# Fitting a nanobody to a YkyB-like protein

The site on this YkyB-like protein from Bacillota poses a problem of mixed chemistry. Its strands expose hydrophobic side chains among polar ones, while a neighbouring helix and loops add charges of both signs. A binder has to cover the greasy surface and still give hydrogen-bonding partners to the polar groups it buries.

Target sequence: MRYLKQNELDLASRYLFLSMAITVIRQDRKHMEQGKFKIKEPYMEMLGKMELEARKERRELRKQMDQMKLQVVESGRNDSFTSFLFLAHGYEEKRNYFNPAIRKKVENILFELMRRSQRSVQHDDQQPKVSNGNGPQE

Starting nanobody (VHH): QVQLVESGGGLVQAEGSLRLSCLVSGDIPKFYIMGWYRQAPGKQREFVARIDDSDSPVYADSVRGRFTISKDNSKKTLYLQMGSLQPEDTAVYYCRLISSGDYWGQGTQVTVSS

Backbone model:
């Protein structure tokens, strides 16, 4: 019986849970857009940057998976577990995940994206030399 | 709730071509993998080709360059264009859909005569 190599599993798993994180971010952006916030723009901007970073990473992961003939798809679900089928070239491996563990994996990715986007926001704030007397423009 | 119906099989001479179709009835979720598998008499079912919702195809080494998998989302149909057919390609060909479930068609016979 053939199983995925650890690097194949790691890559496909990252793609899988990052894809779920993107879905969560888009849903949260929609809810926040419709919500009654006094000032929502900083939160919307953060979510937007998180989504941008996540989609950029997912595109790179997809390229790597294509080179490795690697795909992953949900194959079943119930109240407690979700099954995924990992396909590598001509062989396949089924894995069951406890649904709360999936939520934790996605949550961890969201925190990771938030930290990356927070660094990007801080970098943007410092990138332009925006002093008052500023440079030649602005 | 999802049903798969293959068609297009038949008898063909070596070096000939066939096009298999797989019609999907029911709702297809956004994320899926569809594929073709085959089983020759006395052998285990083997992978032939698959394609996902992003149109990323994968082929078994034995059919690479001779077979092409494709889909038409508007017709909910998966295709397998088979060229340069050899007697070793003789088998029952099955369509498979994986998406929040694992579904198989009834199969269509392909017979390649020498």
């Amino acid at each position: 019986m053939r199983y995925l190599k650890q690097n194949e599993l790691d890559l496909a798993s990252r793609y899988l849970f990052l894809s779920m994180a993107i879905t969560v971010i888009r849903q949260d952006r929609k809810h926040m857009e419709q919500g009654k916030f006094k000032i929502k723009e900083p939160y919307m901007e953060m979510l937007g940057k998180m989504e941008l970073e996540a989609r950029k990473e997912r595109r790179e992961l997809r390229k790597q998976m294509d080179q490795m003939k690697l795909q992953v798809v949900e194959s079943g679900r119930n109240d407690s577990f979700t099954s995924f089928l990992f396909l590598a070239h001509g062989y396949e491996e089924k894995r069951n995940y406890f649904n709360p563990a999936i939520r934790k994996k996605v949550e961890n990715i969201l925190f990771e994206l938030m930290r990356r986007s927070q660094r990007s926001v801080q970098h943007d704030d410092q990138q332009p030399k925006v002093s008052n007397g500023n440079g030649p423009q602005e | 709730q999802v049903q798969l119906v293959e068609s297009g099989g038949g008898l063909v001479q070596a070096e000939g071509s066939l096009r298999l179709s797989c019609l999907v009835s029911g709702d297809i979720p956004k994320f899926y993998i569809m594929g073709w598998y085959r089983q020759a008499p006395g052998k285990q079912r083997e992978f032939v080709a698959r394609i996902d919702d992003s149109d990323s195809p994968v082929y078994a080494d034995s059919v690479r360059g001779r077979f092409t998998i494709s889909k038409d989302n508007s017709k909910k149909t998966l295709y397998l264009q088979m060229g340069s057919l050899q007697p070793e390609d003789t088998a029952v060909y099955y369509c498979r859909l994986i998406s929040s479930g694992d579904y198989w068609g009834q199969g269509t016979q392909v017979t390649v005569s020498s």

All structures and outcomes here are computed predictions, and no binding has been measured. Numbering is sequential along each chain, with no antibody scheme applied. Each mutant is built on, and compared with, the best design so far, called the incumbent.

## p.Val58Arg and p.Ile98Val

Val58, in the binder's CDR2, rests on target Lys69 and His89, while Ile98 in CDR3 covers target Val73, Ser75 and Leu85. The pair of mutations is predicted to be very harmful.

Val98 keeps the same partners, but Arg58 leaves His89 and puts a positive charge against Lys69. Nearby, binder Arg50 loses its bond to the Lys69 backbone, and binder Asp52 its salt bridge to target Arg62. Repulsion plausibly unsettles CDR2, although the smaller valine may contribute.

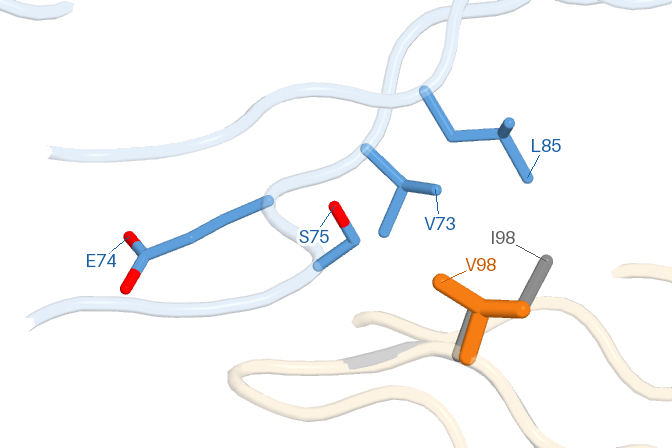
The p.Ile98Val mutation, with the old side chain gray, the new one orange, and target Val73, Glu74, Ser75 and Leu85 blue. Each close-up shows one of several predicted models, with close polar atoms joined by dashes; only those that persist from model to model count as bonds in the text.

## p.Arg50Ser and p.Ser100His

Arg50 in CDR2 hydrogen-bonds to the target backbone at Lys69, Leu87 and His89, bonds to Gln71, and lies against Gln71 and Leu87. Ser100 in CDR3 bonds to target Glu74, partly backbone to backbone. This mutant's changes are also predicted to be strongly harmful.

Ser50 retains only the Gln71 bond, and His100 still bonds to Glu74 but without the backbone pairing. Serine probably cannot replace a long side chain that donates hydrogen bonds in several directions.

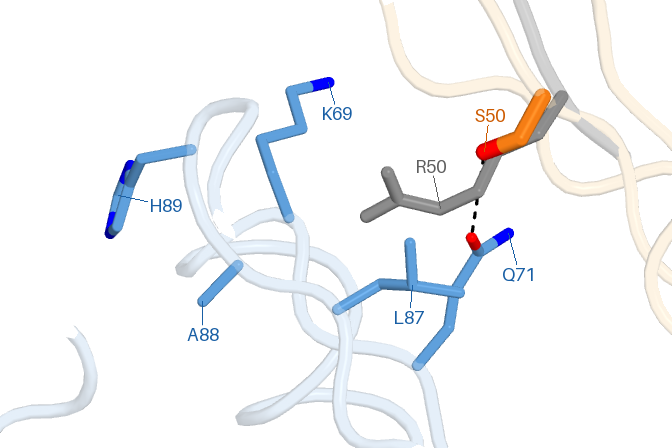
The p.Arg50Ser mutation beside target Lys69, Gln71, Leu87, Ala88 and His89.

## p.Ser54Arg and p.Ser100Gly

Ser54 in CDR2 only grazes target Arg62, and Ser100 holds target Glu74 as before. Together the mutations are predicted to be helpful, and this mutant becomes the incumbent.

Arg54 lies along Arg62, despite their like charges, and forms a salt bridge with target Asp66, while binder Asp52 loses its bridge to Arg62. Gly100 keeps the backbone bond to Glu74, which needs no side chain. The gain may come from reaching the helix, from a more adaptable CDR3, or from both.

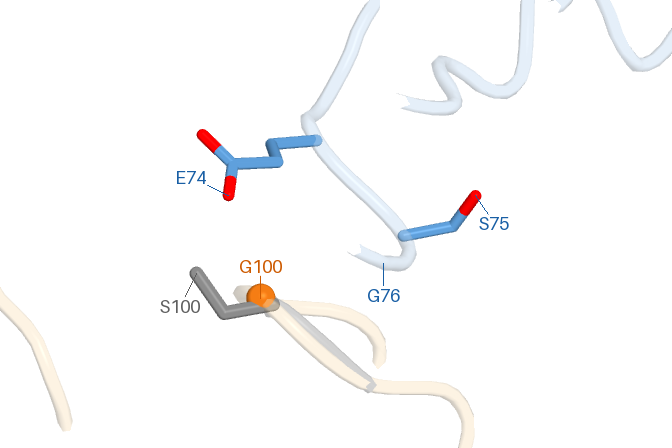
The p.Ser100Gly mutation beside target Glu74, Ser75 and Gly76.

## p.Asp52Asn and p.Pro57Ile

In the incumbent's CDR2, Asp52 hydrogen-bonds to and leans on target Gln71, whereas Pro57 has no lasting contact. The prediction is that this pair is helpful, so both mutations are carried forward.

Asn52 only brushes Gln71, and Ile57 stays clear of the target. Binder Arg50 trades its backbone partner His89 for Ala88, and binder Phe47 and Val58 lose some packing. These contacts do not explain the gain.

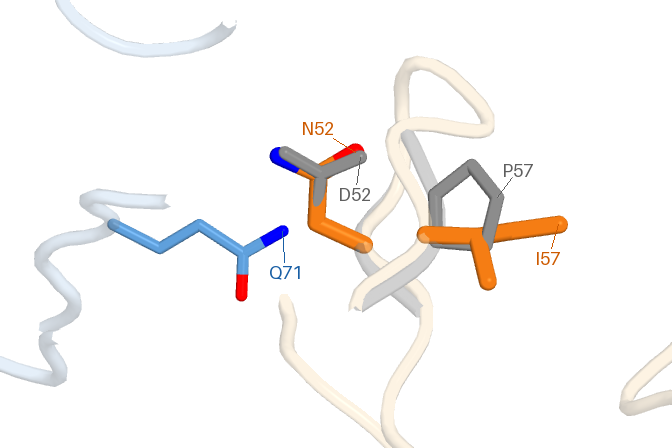
The p.Asp52Asn and p.Pro57Ile mutations, with target Gln71.

## p.Arg50Leu, p.Ser99Val and p.Gly100Ser

Arg50 now bonds to target Gln71 and the backbone of Lys69, Leu87 and Ala88. In CDR3, Ser99 skims target Val73 and Glu74, and Gly100 pairs with the Glu74 backbone. The combination is predicted to be severely harmful.

No reliable binding pose emerges. The starting design accommodates Ser100, so suspicion falls mainly on Leu50, whose side chain cannot hydrogen-bond, though Val99 is not cleared.

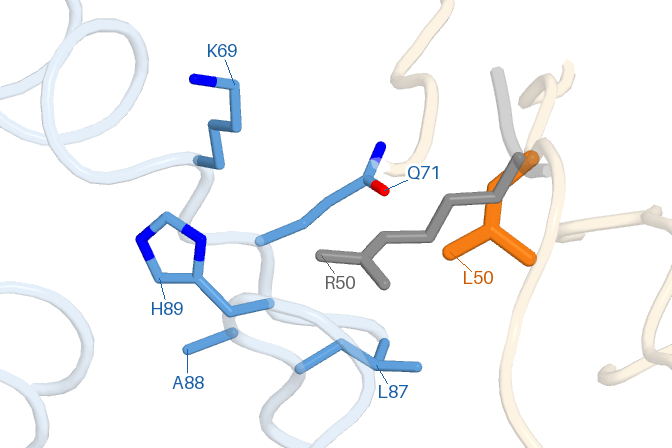
The p.Arg50Leu mutation near target Lys69, Gln71, Leu87, Ala88 and His89.

## p.Ser99Tyr, p.Gly100Asn and p.Gly101Gln

These CDR3 positions run along a target strand, with Gly100 bonded to the Glu74 backbone and Ser99 and Gly101 making glancing contacts between Val73 and Gly76. Enlarging all three is predicted to be very harmful.

Tyr99 and Gln101 still hardly touch the target, and Asn100 pairs with the backbone of Gly76 instead. Binder Arg50 loses its bonds to target Leu87 and Ala88, while regaining His89. The added bulk seems to shift the loop along the strand.

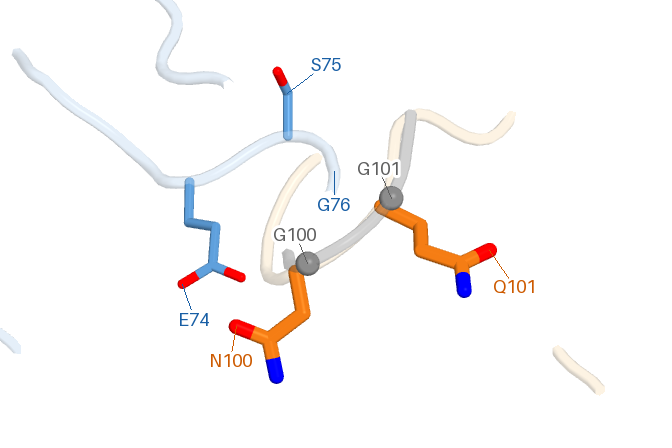
The p.Gly100Asn and p.Gly101Gln mutations beside target Glu74, Ser75 and Gly76.

## p.Pro29Ser and p.Ile33Val

In CDR1, Pro29 makes no persistent contact, while Ile33 sits on target Gln71 and Val73. These mutations are predicted to be harmless but bring no clear gain, so the incumbent stays.

Ser29 remains off the target, and Val33 touches Val73 and Leu87. A slightly smaller branched side chain apparently covers this hydrophobic patch about as well.

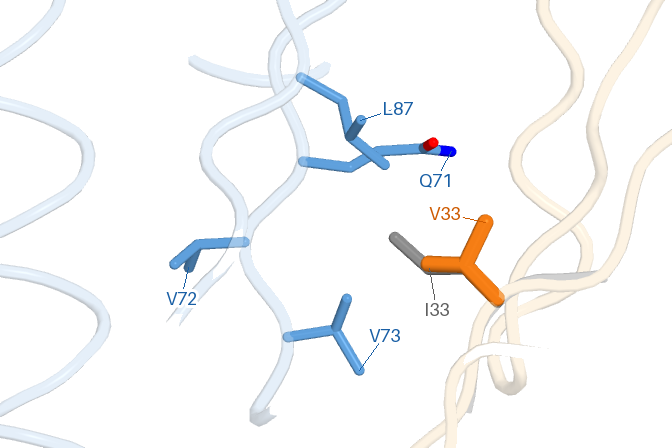
The p.Ile33Val mutation with target Gln71, Val72, Val73 and Leu87.

## p.Ile33Met, p.Arg54Gln and p.Asp102His

Ile33 contacts target Gln71 and Val73, Arg54 lies against target Arg62, and Asp102 in CDR3 just reaches target Ser75. The predicted effect is harmful, by a wide margin.

Met33 adds Leu87 to its partners, Gln54 packs on Arg62 and makes a backbone hydrogen bond with it, and His102 settles on Ser75. The contacts look no poorer and leave the loss unexplained.

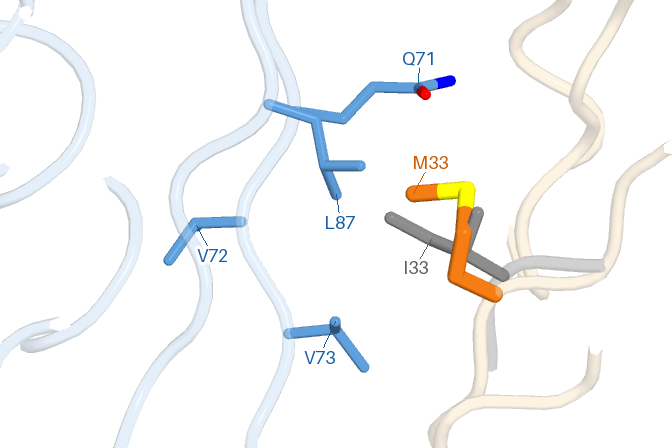
The p.Ile33Met mutation with target Gln71, Val72, Val73 and Leu87.

## p.Ile33Val and p.Arg54Asp

Ile33 again starts on target Gln71 and Val73, and Arg54 alongside target Arg62. This pairing is predicted to be harmful.

Val33 keeps both partners. Asp54 forms a salt bridge with Arg62 but also sits near the negative target Asp66. Binder Ser56 loses its bond to Asp66, and binder Arg50 lets go of target Gln71. Since Val33 is tolerated in an earlier mutant, the charge reversal is the likelier cause: satisfying one helix charge means confronting the other.

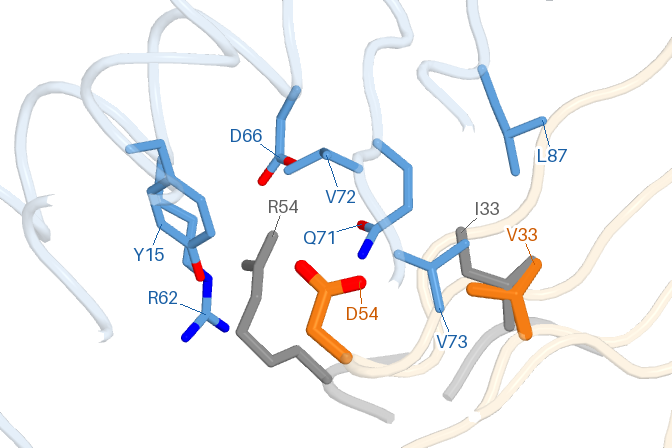
The p.Ile33Val and p.Arg54Asp mutations with target Tyr15, Arg62, Asp66, Gln71, Val73 and Leu87.

## p.Ser56Thr, p.Arg96Tyr and p.Gly101His

Ser56 in CDR2 bonds to target Asp66 and Gln71. In CDR3, Arg96 forms a salt bridge with target Glu92, and Gly101 lightly touches the target from Glu74 to Gly76. Changing all three is predicted to be highly harmful.

The mutant has no dependable pose. Tyrosine cannot supply the positive charge for Glu92, though crowding by Thr56 or His101 could also matter.

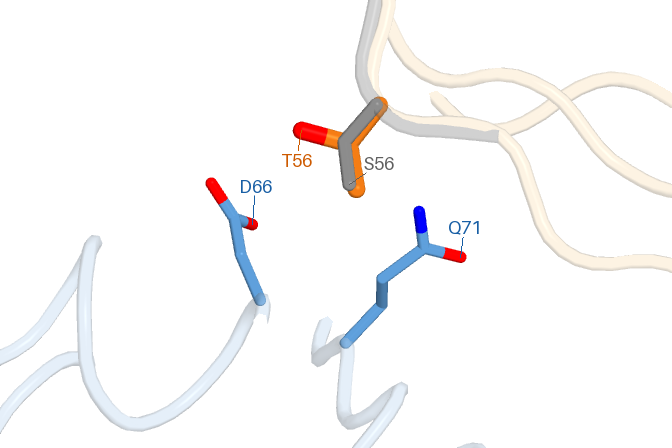
The p.Ser56Thr mutation, overlaid on the incumbent's pose, with target Asp66 and Gln71.

## p.Phe31Met, p.Ile33Val and p.Asp53Phe

Phe31 in CDR1 grazes target Val73, Ile33 rests on target Gln71 and Val73, and Asp53 in CDR2 has no stable partner. This set is predicted to be helpful and yields a new incumbent.

Met31 still only grazes Val73, Val33 covers Val73 and Leu87, and Phe53 just reaches target Tyr15. As Val33 brings no clear gain earlier, Met31 or Phe53 may be responsible, perhaps by removing an unpaired charge at position 53. Their faint contacts cannot settle it.

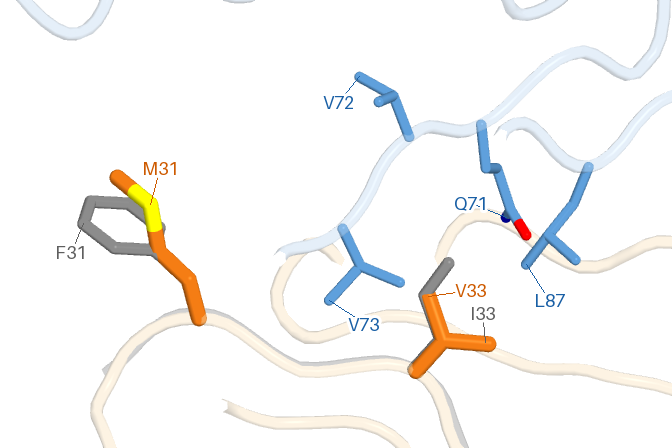
The p.Ile33Val and p.Phe31Met mutations with target Gln71, Val72, Val73 and Leu87.

## p.Arg50Gln, p.Arg54Lys and p.Arg96Gly

Arg50 bonds to target Gln71 and the nearby backbone, Arg54 contacts target Arg62 and Asp66, and Arg96 pairs with target Glu92. Replacing these arginines is predicted to be very harmful.

No trustworthy pose results. Lys54 at least preserves a charge, so the shorter, neutral Gln50 and the loss of the side chain at 96 are the more probable causes.

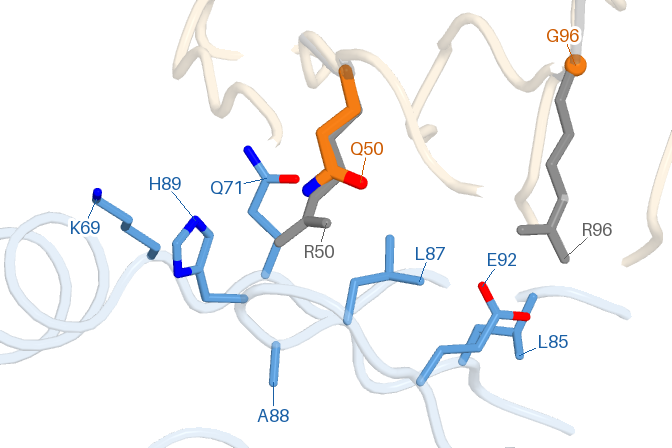
The p.Arg50Gln and p.Arg96Gly mutations, overlaid on the incumbent's pose, with target Lys69, Gln71, Leu87, Ala88, His89 and Glu92.

## p.Arg50Asn, p.Asn52Thr and p.Phe53Tyr

Arg50 holds its hydrogen-bond network, Asn52 now leans on target Gln71, and Phe53 brushes target Tyr15. Here the prediction is of a strongly harmful change.

Thr52 stays on Gln71 and Tyr53 gains a hydrogen bond to Tyr15. Asn50, however, scarcely reaches target Gln71 and Leu87, and binder Asp61 loses its bond to target His89. A new peripheral bond apparently cannot offset the lost network.

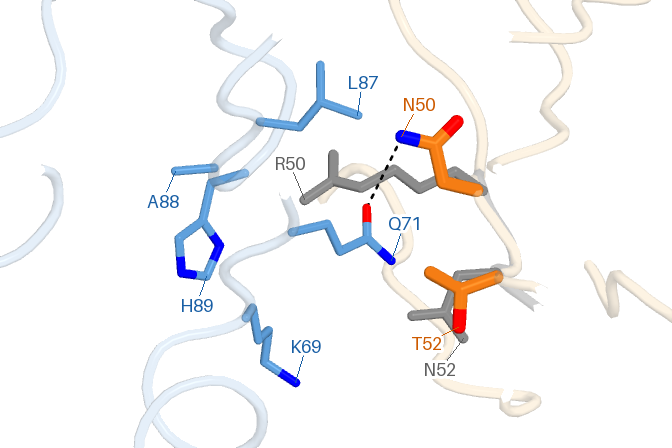
The p.Arg50Asn and p.Asn52Thr mutations with target Lys69, Gln71, Leu87, Ala88 and His89.

## p.Val33Leu, p.Arg96Ser and p.Gly101Ser

Val33 covers target Val73 and Leu87, Arg96 pairs with target Glu92, and Gly101 now bonds backbone to backbone with target Ser75. The three mutations are predicted to be severely harmful.

The pose becomes uncertain. Losing the Glu92 salt bridge is again a plausible cause, although Leu33 and Ser101 also add bulk at the interface.

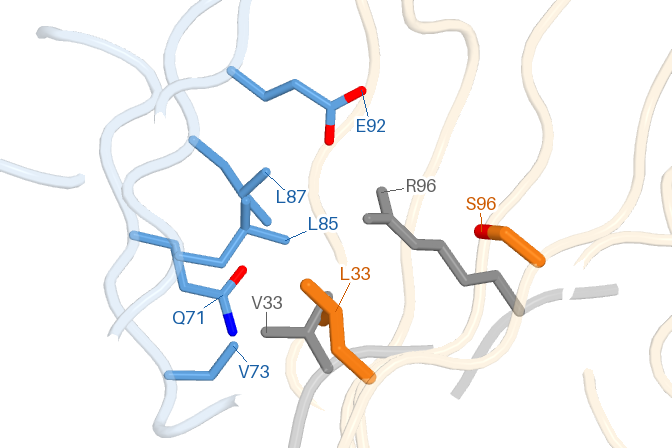
The p.Val33Leu and p.Arg96Ser mutations with target Gln71, Val73, Leu85, Leu87 and Glu92.

## p.Arg96Glu, p.Ile98Phe and p.Gly100Pro

Within CDR3, Arg96 binds target Glu92, Ile98 covers target Val73, Ser75 and Leu85, and Gly100 pairs with target Glu74. This combination is predicted to be very harmful.

No convincing pose is found, and each mutation offers a possible reason. Glu96 would repel Glu92, Phe98 may be too large, and Pro100 stiffens the loop and lacks a backbone NH.

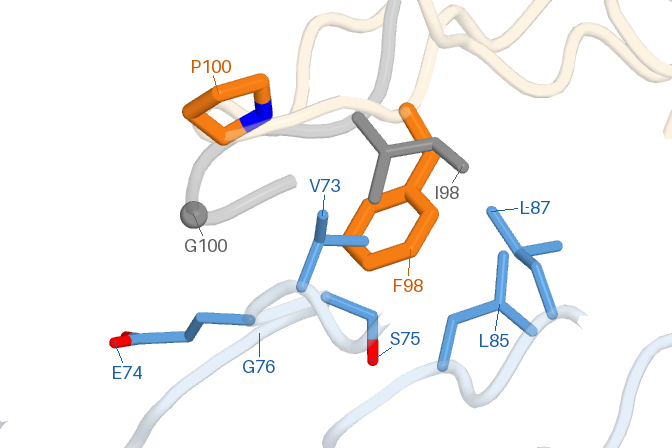
The p.Ile98Phe and p.Gly100Pro mutations with target Val73, Glu74, Ser75, Gly76, Leu85 and Leu87.

## The resulting design

The best design carries p.Phe31Met, p.Ile33Val, p.Asp52Asn, p.Asp53Phe, p.Ser54Arg, p.Pro57Ile and p.Ser100Gly. It is predicted to be far better than the start, with a confidently modelled interface.

Final sequence: QVQLVESGGGLVQAEGSLRLSCLVSGDIPKMYVMGWYRQAPGKQREFVARINFRDSIVYADSVRGRFTISKDNSKKTLYLQMGSLQPEDTAVYYCRLISGGDYWGQGTQVTVSS

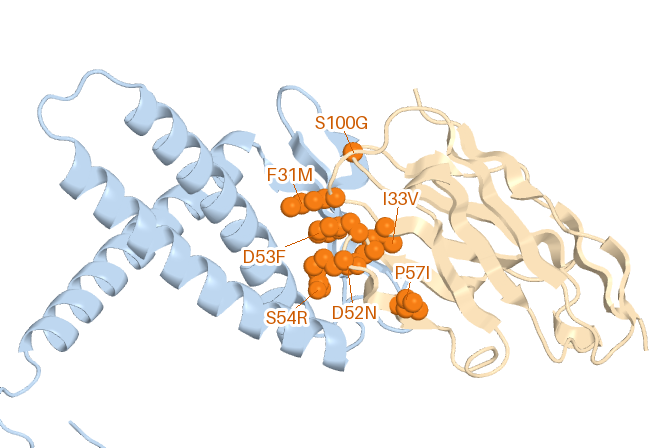
The final complex, with the target pale blue, the binder pale orange, and side chains that differ from the start as orange spheres.

## What this target wants from a binder

The predictions favor two arginines on the binder: Arg50, bonding to target Gln71 and the backbone of Lys69, Leu87 and Ala88, and Arg96, pairing with target Glu92. Every mutant lacking either fares far worse, although each also carries other mutations.

Over target Val73, Leu85 and Leu87, they favor compact branched side chains: valine or isoleucine at binder position 33 and isoleucine at 98. Glycines at binder positions 100 and 101 suit backbone pairing with target Glu74 and Ser75. At the helix, binder Arg54 and Ser56 engage target Asp66, while the advantages of binder Met31, Asn52, Phe53 and Ile57 remain unresolved.

The predictions argue against shortening or neutralising either key arginine, adding bulk at the CDR3 tip, placing a positive charge at binder position 58 beside target Lys69, or putting an acid at binder position 54 beside target Asp66.